Side-chain swaps in a minibinder for odorant binding protein 35

The starting design is a 76-residue helical minibinder that rests its first and third helices against odorant binding protein 35 from Cylas formicarius. Every structure and binding outcome here comes from computation, and none from measurement.

Target sequence: MKYIIVLAATLAYATGAPVYTQEILDVHFACQNITEYFVPQTVFAQLEFQKVPPSDVDIPDNFDDHMFCMYSGLGFESDSGELDLAVAADKLKTLFVDPNNSAAIVSECAAPTQGLQDPVEVAGIFYFCTLPLYA

Starting binder sequence: SLEDEEAEEYADEAEEYLENYAAKTGDTAVLEHFRKWRANGSKLSSLSEDRSDLTEQEANPLEFFALMVESFQQQQ

The two are predicted to dock like this:
């Protein structure tokens, strides 16, 4: 596990691709198996692998629903839109260029969600805030 | 080259995930298709033709990993 994480992080630097843990992949495919949360994989490839600016991506209307499914499945977003910052930082750190900054990134991206009661809206804001910091 | 070696490492990691999936579920179809796709030169066009016998749930992971590998191959 430790060697895999280090190697994959090095590959992400070389390729600009994030490192996905097995848990993230498991939750992603589980959410994709739920019809209302299905998002074409080309959307994720454009946003996360190819670094296409979000304004240039055809983001489907249910994208934030998918991200809510992800963050709930990873155990850090509640049904009321509350974010567990320590869990979020731990689960997402390998996606970022610098995993050591995950706590700061999560804290900064959770700030604009404070007071919101729609968990889908929280998930979308948080995702797009963190996305520029992905490897 | 260095880019080819790095693309192979991503493909190897994807294959490890699919091996674990096959071991957990008993469903080897996604793994077999991914291996075949790699052996045929990792072309997305061959992916869409070769996966007609997969369920939607099986096709989705295959597509994710193929897009990841292909995106790495296109970077300079």
């Amino acid at each position: 596990m430790k060697y895999i994480i280090v190697l994959a992080a090095t590959l992400a630097y070389a390729t600009g691709a994030p490192v996905y843990t097995q848990e993230i992949l498991d939750v992603h495919f589980a959410c994709q198996n739920i019809t209302e949360y299905f998002v074409p994989q080309t959307v994720f490839a454009q946003l996360e692998f190819q670094k296409v600016p979000p304004s240039d991506v055809d983001i489907p209307d249910n994208f934030d629903d998918h991200m809510f499914c992800m963050y709930s499945g990873l155990g850090f977003e509640s049904d009321s839109g509350e974010l567990d910052l320590a869990v979020a930082a731990d689960k997402l750190k390998t996606l970022f260029v610098d995993p050591n900054n995950s706590a700061a990134i999560v804290s900064e991206c959770a700030a604009p969600t404070q007071g919101l009661q729609d968990p889908v809206e929280v998930a979308g804001i948080f995702y797009f805030c963190t996305l520029p910091l992905y490897a | 080259s260095l880019e080819d070696e790095e693309a192979e490492e991503y493909a190897d990691e994807a294959e490890e995930y699919l091996e674990n999936y096959a071991a957990k579920t008993g469903d080897t179809a996604v793994l077999e298709h991914f291996r075949k796709w790699r052996a045929n030169g990792s072309k997305l066009s061959s992916l869409s033709e070769d996966r007609s016998d997969l369920t939607e749930q099986e096709a989705n992971p295959l597509e994710f990993f193929a897009l990841m590998v292909e995106s790495f191959q296109q970077q300079q």

On binder helix 3, Pro61, Phe64, Phe65 and Met68 cover a largely nonpolar target patch around Tyr20, Leu25, Phe29 and Phe49. Nearby, binder Asn60, Glu63 and Leu67 surround target Gln41, and Phe72 reaches target Thr15. On helix 1, Tyr10 meets target Leu11 and Ala12, while Tyr17 and Lys24 form a hydrogen bond and a salt bridge, respectively, with target Asp26.

All swaps are in the binder. Each mutant is made from and compared with the working design, meaning the best so far, which is initially the starting design.

Problem: What does Phe72Thr do to predicted affinity?

Solution: Predicted affinity is far lower. Phe72 lies against target Thr15, whereas the mutant has no reliable modelled position on the target. A short, polar threonine probably cannot replace the ring's reach and nonpolar surface.

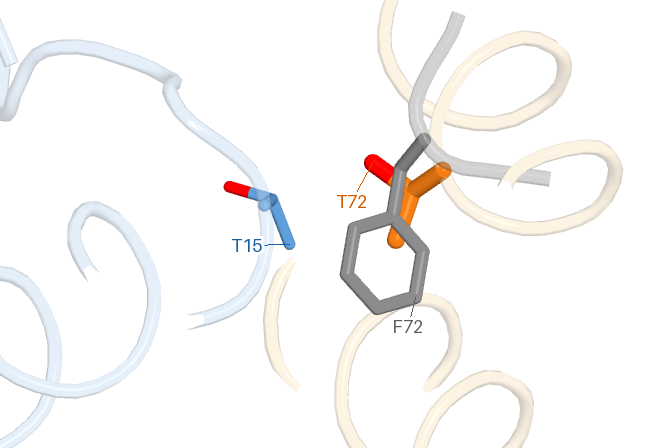
Phe72Thr is overlaid on the earlier pose near target Thr15, with the old side chain gray, the new one orange and target residues blue. Only one of the repeated predictions is pictured each time, with dashes for its possible hydrogen bonds; the text goes by what most predictions agree on, which may be fewer bonds.

Problem: How does Phe65Gln fare?

Solution: It is strongly disfavored by the calculation. Phe65 covers target Leu25 and Phe29, and with glutamine the model finds no convincing arrangement. An amide is likely a poor partner for side chains that offer it no hydrogen bonds.

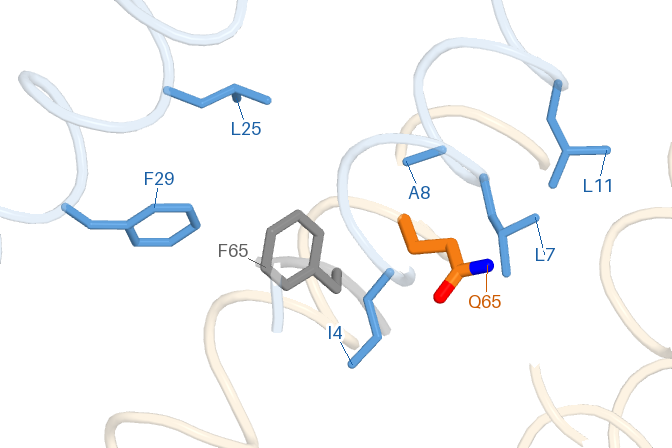
Phe65Gln is shown with target residues including Leu11, Leu25 and Phe29.

Problem: What follows from combining Glu3Ser, Tyr10Leu, Trp37Phe and Arg51Gln?

Solution: The mutant ranks far worse, and its placement is uncertain. Of the replaced residues, only Tyr10 has steady target contacts, touching Leu11 and hydrogen bonding to the Ala12 backbone. The others could affect the binder's own fold, so no single swap can be blamed.

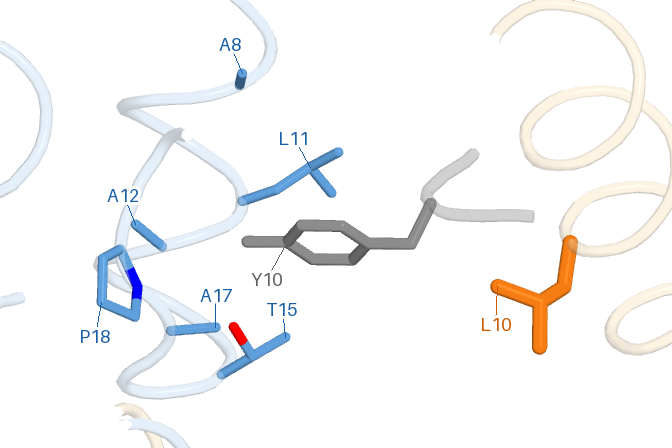
Tyr10Leu is overlaid on the earlier pose near target Leu11, Ala12 and Pro18.

Problem: What is the effect of Pro61Met?

Solution: The mutant outperforms the starting design in silico by a wide margin and becomes the working design. Both proline and methionine touch target Phe29. Next door, binder Asn60 gains a backbone hydrogen bond to target Gln41 and loses some packing against Gln32. Methionine's longer, flexible side chain may fit the ring better, and removing proline may let the local backbone settle differently.

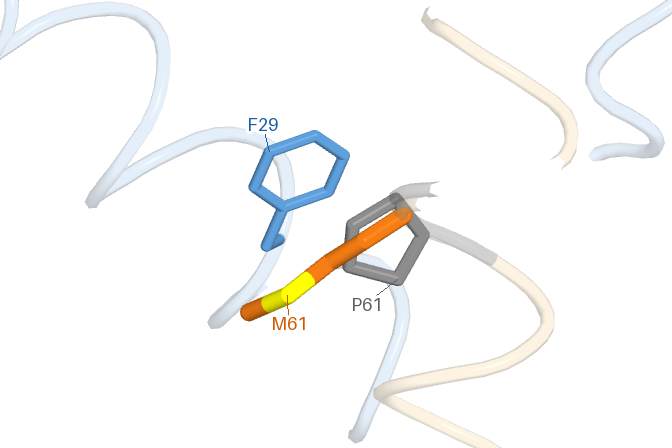
Pro61Met is shown beside target Phe29.

Problem: How does Phe64Tyr compare?

Solution: It is predicted to be harmless but no real gain, so it is not kept. Tyrosine meets the same target residues as phenylalanine: Leu25, His28, Phe29, Gln41 and Phe49. Elsewhere, binder Tyr10 gains a hydrogen bond to the target Pro18 backbone, and Phe72 reaches target Phe49. The site appears to accept a hydroxyl on the ring without rewarding it.

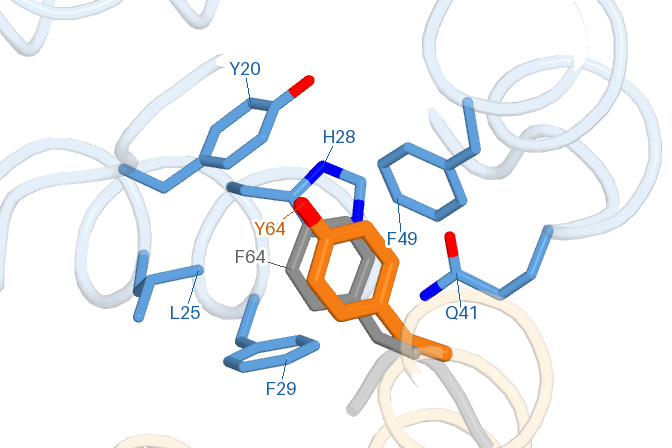
Phe64Tyr is shown among target Tyr20, Leu25, His28, Phe29, Gln41 and Phe49.

Problem: What happens with Phe65Glu?

Solution: This swap is predicted to be very harmful. The ring against target Leu25 and Phe29 is gone, and no dependable complex emerges. Burying a charge there would be costly, but neutral glutamine also fares badly, so losing the large nonpolar group is the likely common cause.

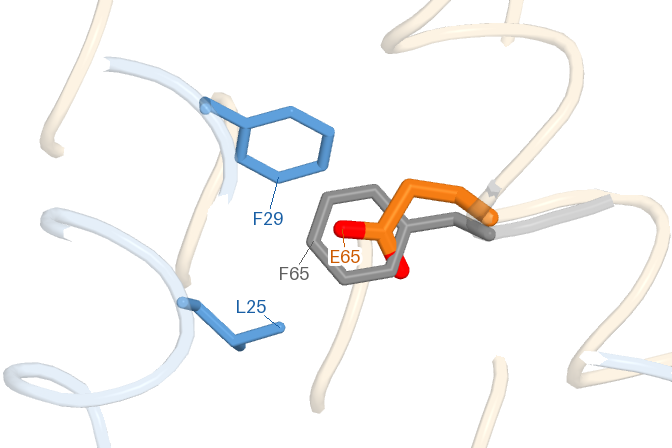
Phe65Glu is shown beside target Leu25 and Phe29.

Problem: Where does Phe64Gly rank?

Solution: It ranks far worse, with no trustworthy binding position. Phe64 fills the space between target Leu25, His28, Phe29, Gln41 and Phe49. Glycine presumably leaves that space empty, and its flexibility also tends to weaken helices.

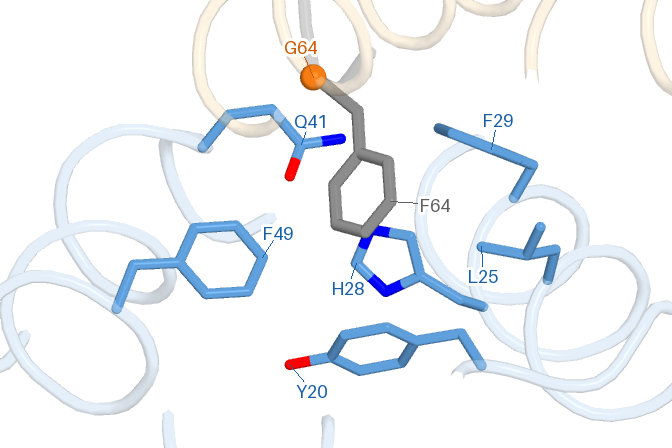
Phe64Gly is shown among target Tyr20, Leu25, His28, Phe29, Gln41 and Phe49.

Problem: What does the calculation make of Asn60Leu?

Solution: The swap is heavily disfavored. In the working design, Asn60 hydrogen bonds to target Gln32 and Gln41. Leucine keeps the backbone bond to Gln41 and touches target Gln32 and Phe38, but its side chain cannot hydrogen bond. Binder Leu67 also loses target Ala45. The new nonpolar contacts apparently cannot make up for the lost polar ones.

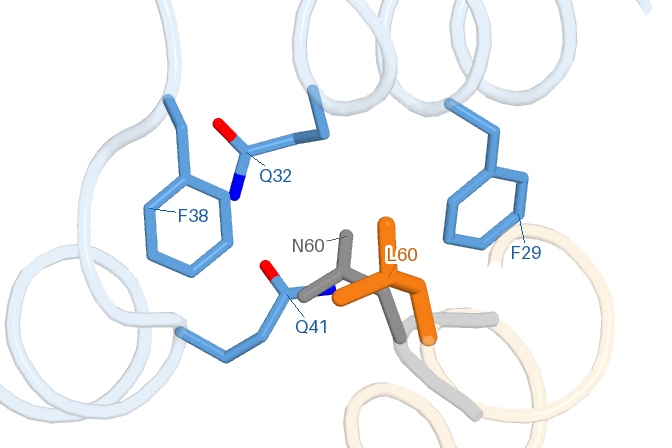
Asn60Leu is shown with target Phe29, Gln32, Phe38 and Gln41.

Problem: How does Leu67Thr perform?

Solution: It underperforms badly in silico. Leucine spans target Gln41, Thr42 and Ala45, while threonine falls short of Ala45. Binder Met68 picks up target Phe44 and Ala45, but Asn60 loses its side-chain hydrogen bonds to target Gln32 and Gln41. A shorter side chain seems to change how the helix sits, at the expense of its polar anchor.

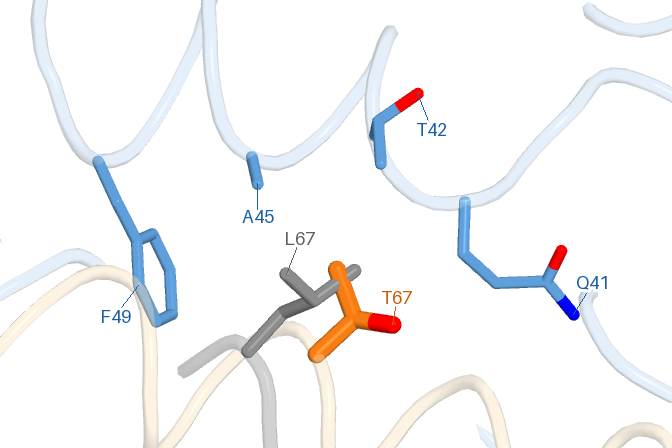
Leu67Thr is shown with target Gln41, Thr42, Ala45 and Phe49.

Problem: What comes of Leu2Phe, Gln57Glu, Glu63Asp and Leu67Val together?

Solution: Predicted affinity is much lower, and the binder shifts position. Phe2 only grazes target Thr15, while Glu57 and Asp63 have just faint contact with target Asn33 and Gln41, where their predecessors sit snugly. Val67 misses target Ala45, and binder Asn60 again loses its side-chain hydrogen bonds. The resemblance to Leu67Thr suggests that side-chain length matters at 67, although this mutant does not isolate it.

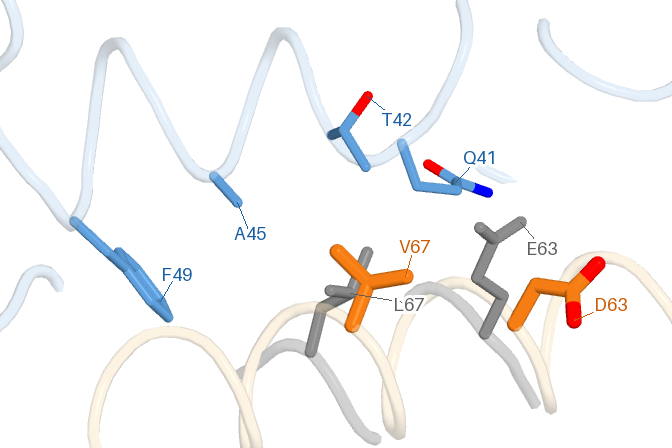
Leu67Val and Glu63Asp are shown with target Gln41, Thr42, Ala45 and Phe49.

Problem: How does a mutant with Leu2Phe, Tyr17Gln, Asn20Ser and Phe64Met fare?

Solution: It ranks far worse and cannot be placed with confidence. Leu2 has no steady contact to lose, but Tyr17 lies along target Gln22, Leu25 and Phe29 and hydrogen bonds to Asp26, and Asn20 bonds to target Gln22. The central Phe64 ring goes too. Losing either aromatic could be costly, and the effects cannot be separated.

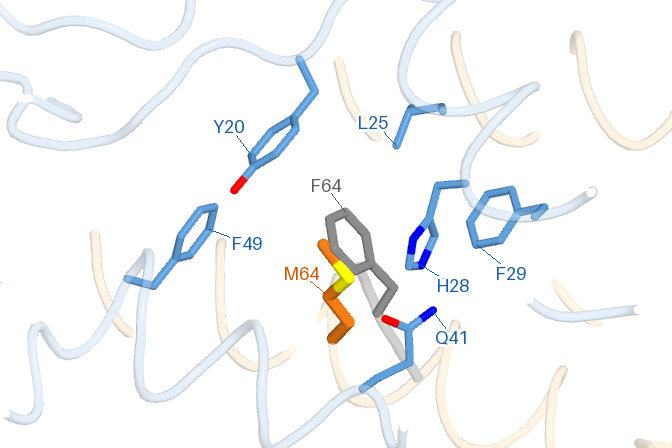
Phe64Met is shown among target Tyr20, Leu25, His28, Phe29, Gln41 and Phe49.

Problem: What is predicted for Phe64Ile?

Solution: It is predicted to be severely harmful, leaving the binder without a well-defined position. Isoleucine is nonpolar, but it is smaller than phenylalanine and branches near the backbone. The hollow bounded by target Leu25, His28, Phe29 and Phe49 seems to need a broad, flat ring as well as hydrophobicity.

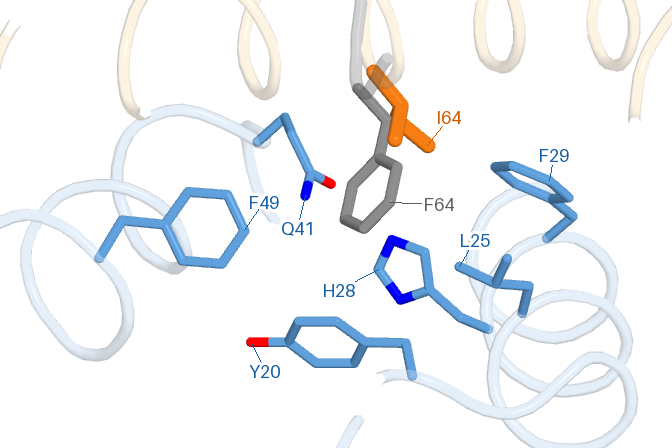
Phe64Ile is shown among target Tyr20, Leu25, His28, Phe29, Gln41 and Phe49.

Problem: What does Glu6Ile change?

Solution: It is predicted to be helpful, and joins Met61 in the working design. Like the glutamate, isoleucine rests against target Thr15. Binder Tyr10 gains a hydrogen bond to the target Pro18 backbone, and Lys24 regains its salt bridge with target Asp26. An uncharged side chain plausibly suits this stretch of small, uncharged target residues and helps seat helix 1.

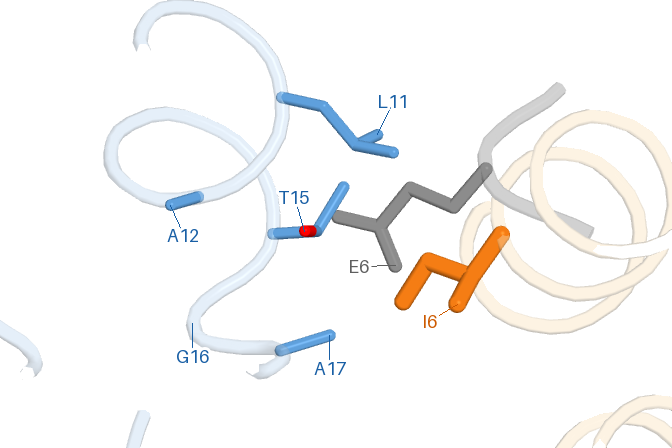
Glu6Ile is shown with target Leu11, Ala12, Thr15, Gly16 and Ala17.

Problem: How do Glu16Lys, Asn20Glu, Asn60Gln and Met61Leu perform together?

Solution: The mutant underperforms sharply in silico, and its docking is unresolved. In the working design, Glu16 touches target Ile4, Asn20 brushes Gln22, Asn60 hydrogen bonds to Gln41 and Met61 meets Phe29. Even conservative swaps at 60 and 61 could upset the fit, but the charge changes on helix 1 may also be responsible.

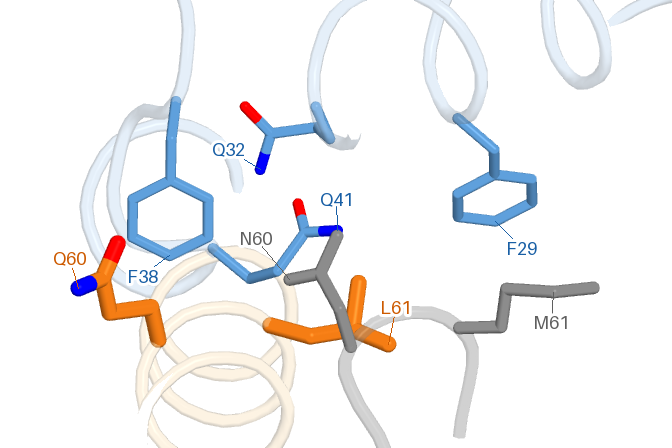
Asn60Gln and Met61Leu are overlaid on the earlier pose near target Phe29, Gln32, Phe38 and Gln41.

Problem: What results from Tyr10Ala, Glu13Met, Phe64Tyr and Glu70Asp?

Solution: The combination is favored by the calculation, and all four swaps enter the working design. Ala10 gives up the tyrosine's contact with target Ala17 and its bond to the Pro18 backbone. Met13 skims target Tyr20, where glutamate skims Ile4. Tyr64 keeps the ring's partners, and position 70 has no steady contact either way.

Elsewhere, binder Ile6, Ser71 and Phe72 gain packing against target Gly16, Gln50 and Pro18, respectively. Removing Tyr10 may make room for Phe72, but no swap can take the credit, and Phe64Tyr alone makes little difference in the earlier mutant.

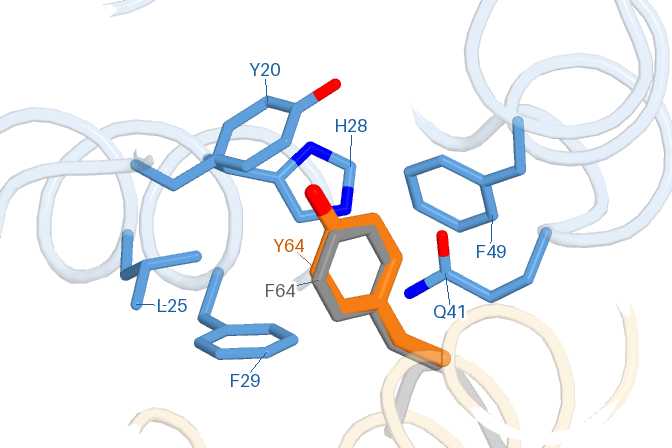
Phe64Tyr is shown among target Tyr20, Leu25, His28, Phe29, Gln41 and Phe49.

Problem: What does Glu56Ser do?

Solution: Predicted affinity is about the same, and the swap is not kept. Neither side chain makes steady contact with the target, which probably explains the indifference. Binder Ile6 loses its contact with target Gly16 at no evident cost.

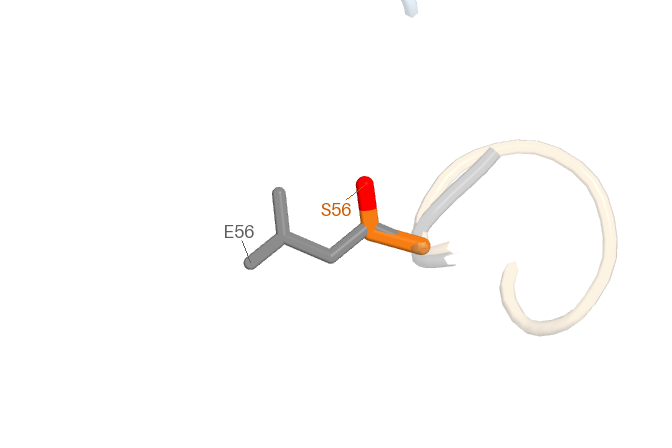
Glu56Ser is shown, with no target residue close enough to draw.

The best design overall carries Glu6Ile, Tyr10Ala, Glu13Met, Pro61Met, Phe64Tyr and Glu70Asp. It ranks far better than the starting design, and its interface is predicted with confidence.

Final binder sequence: SLEDEIAEEAADMAEEYLENYAAKTGDTAVLEHFRKWRANGSKLSSLSEDRSDLTEQEANMLEYFALMVDSFQQQQ

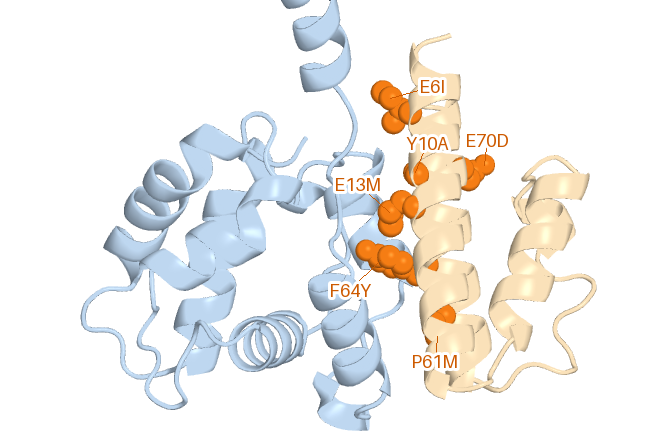
The final complex has the target in pale blue, the binder in pale orange and the side chains that differ from the start as orange spheres.

The predictions favor a binder whose third helix covers the target's Leu25, Phe29 and Phe49 patch with large nonpolar side chains. That means phenylalanine or tyrosine at binder position 64, phenylalanine at 65 and methionine rather than proline at 61. They also favor Leu67, long enough to reach target Ala45, and Phe72, which ends up against target Ala17, Pro18 and Phe49.

At the rim, they favor Asn60 hydrogen bonding to target Gln41, and isoleucine over glutamate at 6. Binder Tyr17 and Lys24 engage target Asp26, and Met68 meets target Tyr20 and Phe49, though none is tested alone. Binder Tyr10 and Glu56 appear dispensable. The changes to avoid, by these predictions, are removing the ring at 64, putting polar residues at 65, shortening 67 or 72, and trading the hydrogen bonds at 60 for nonpolar bulk.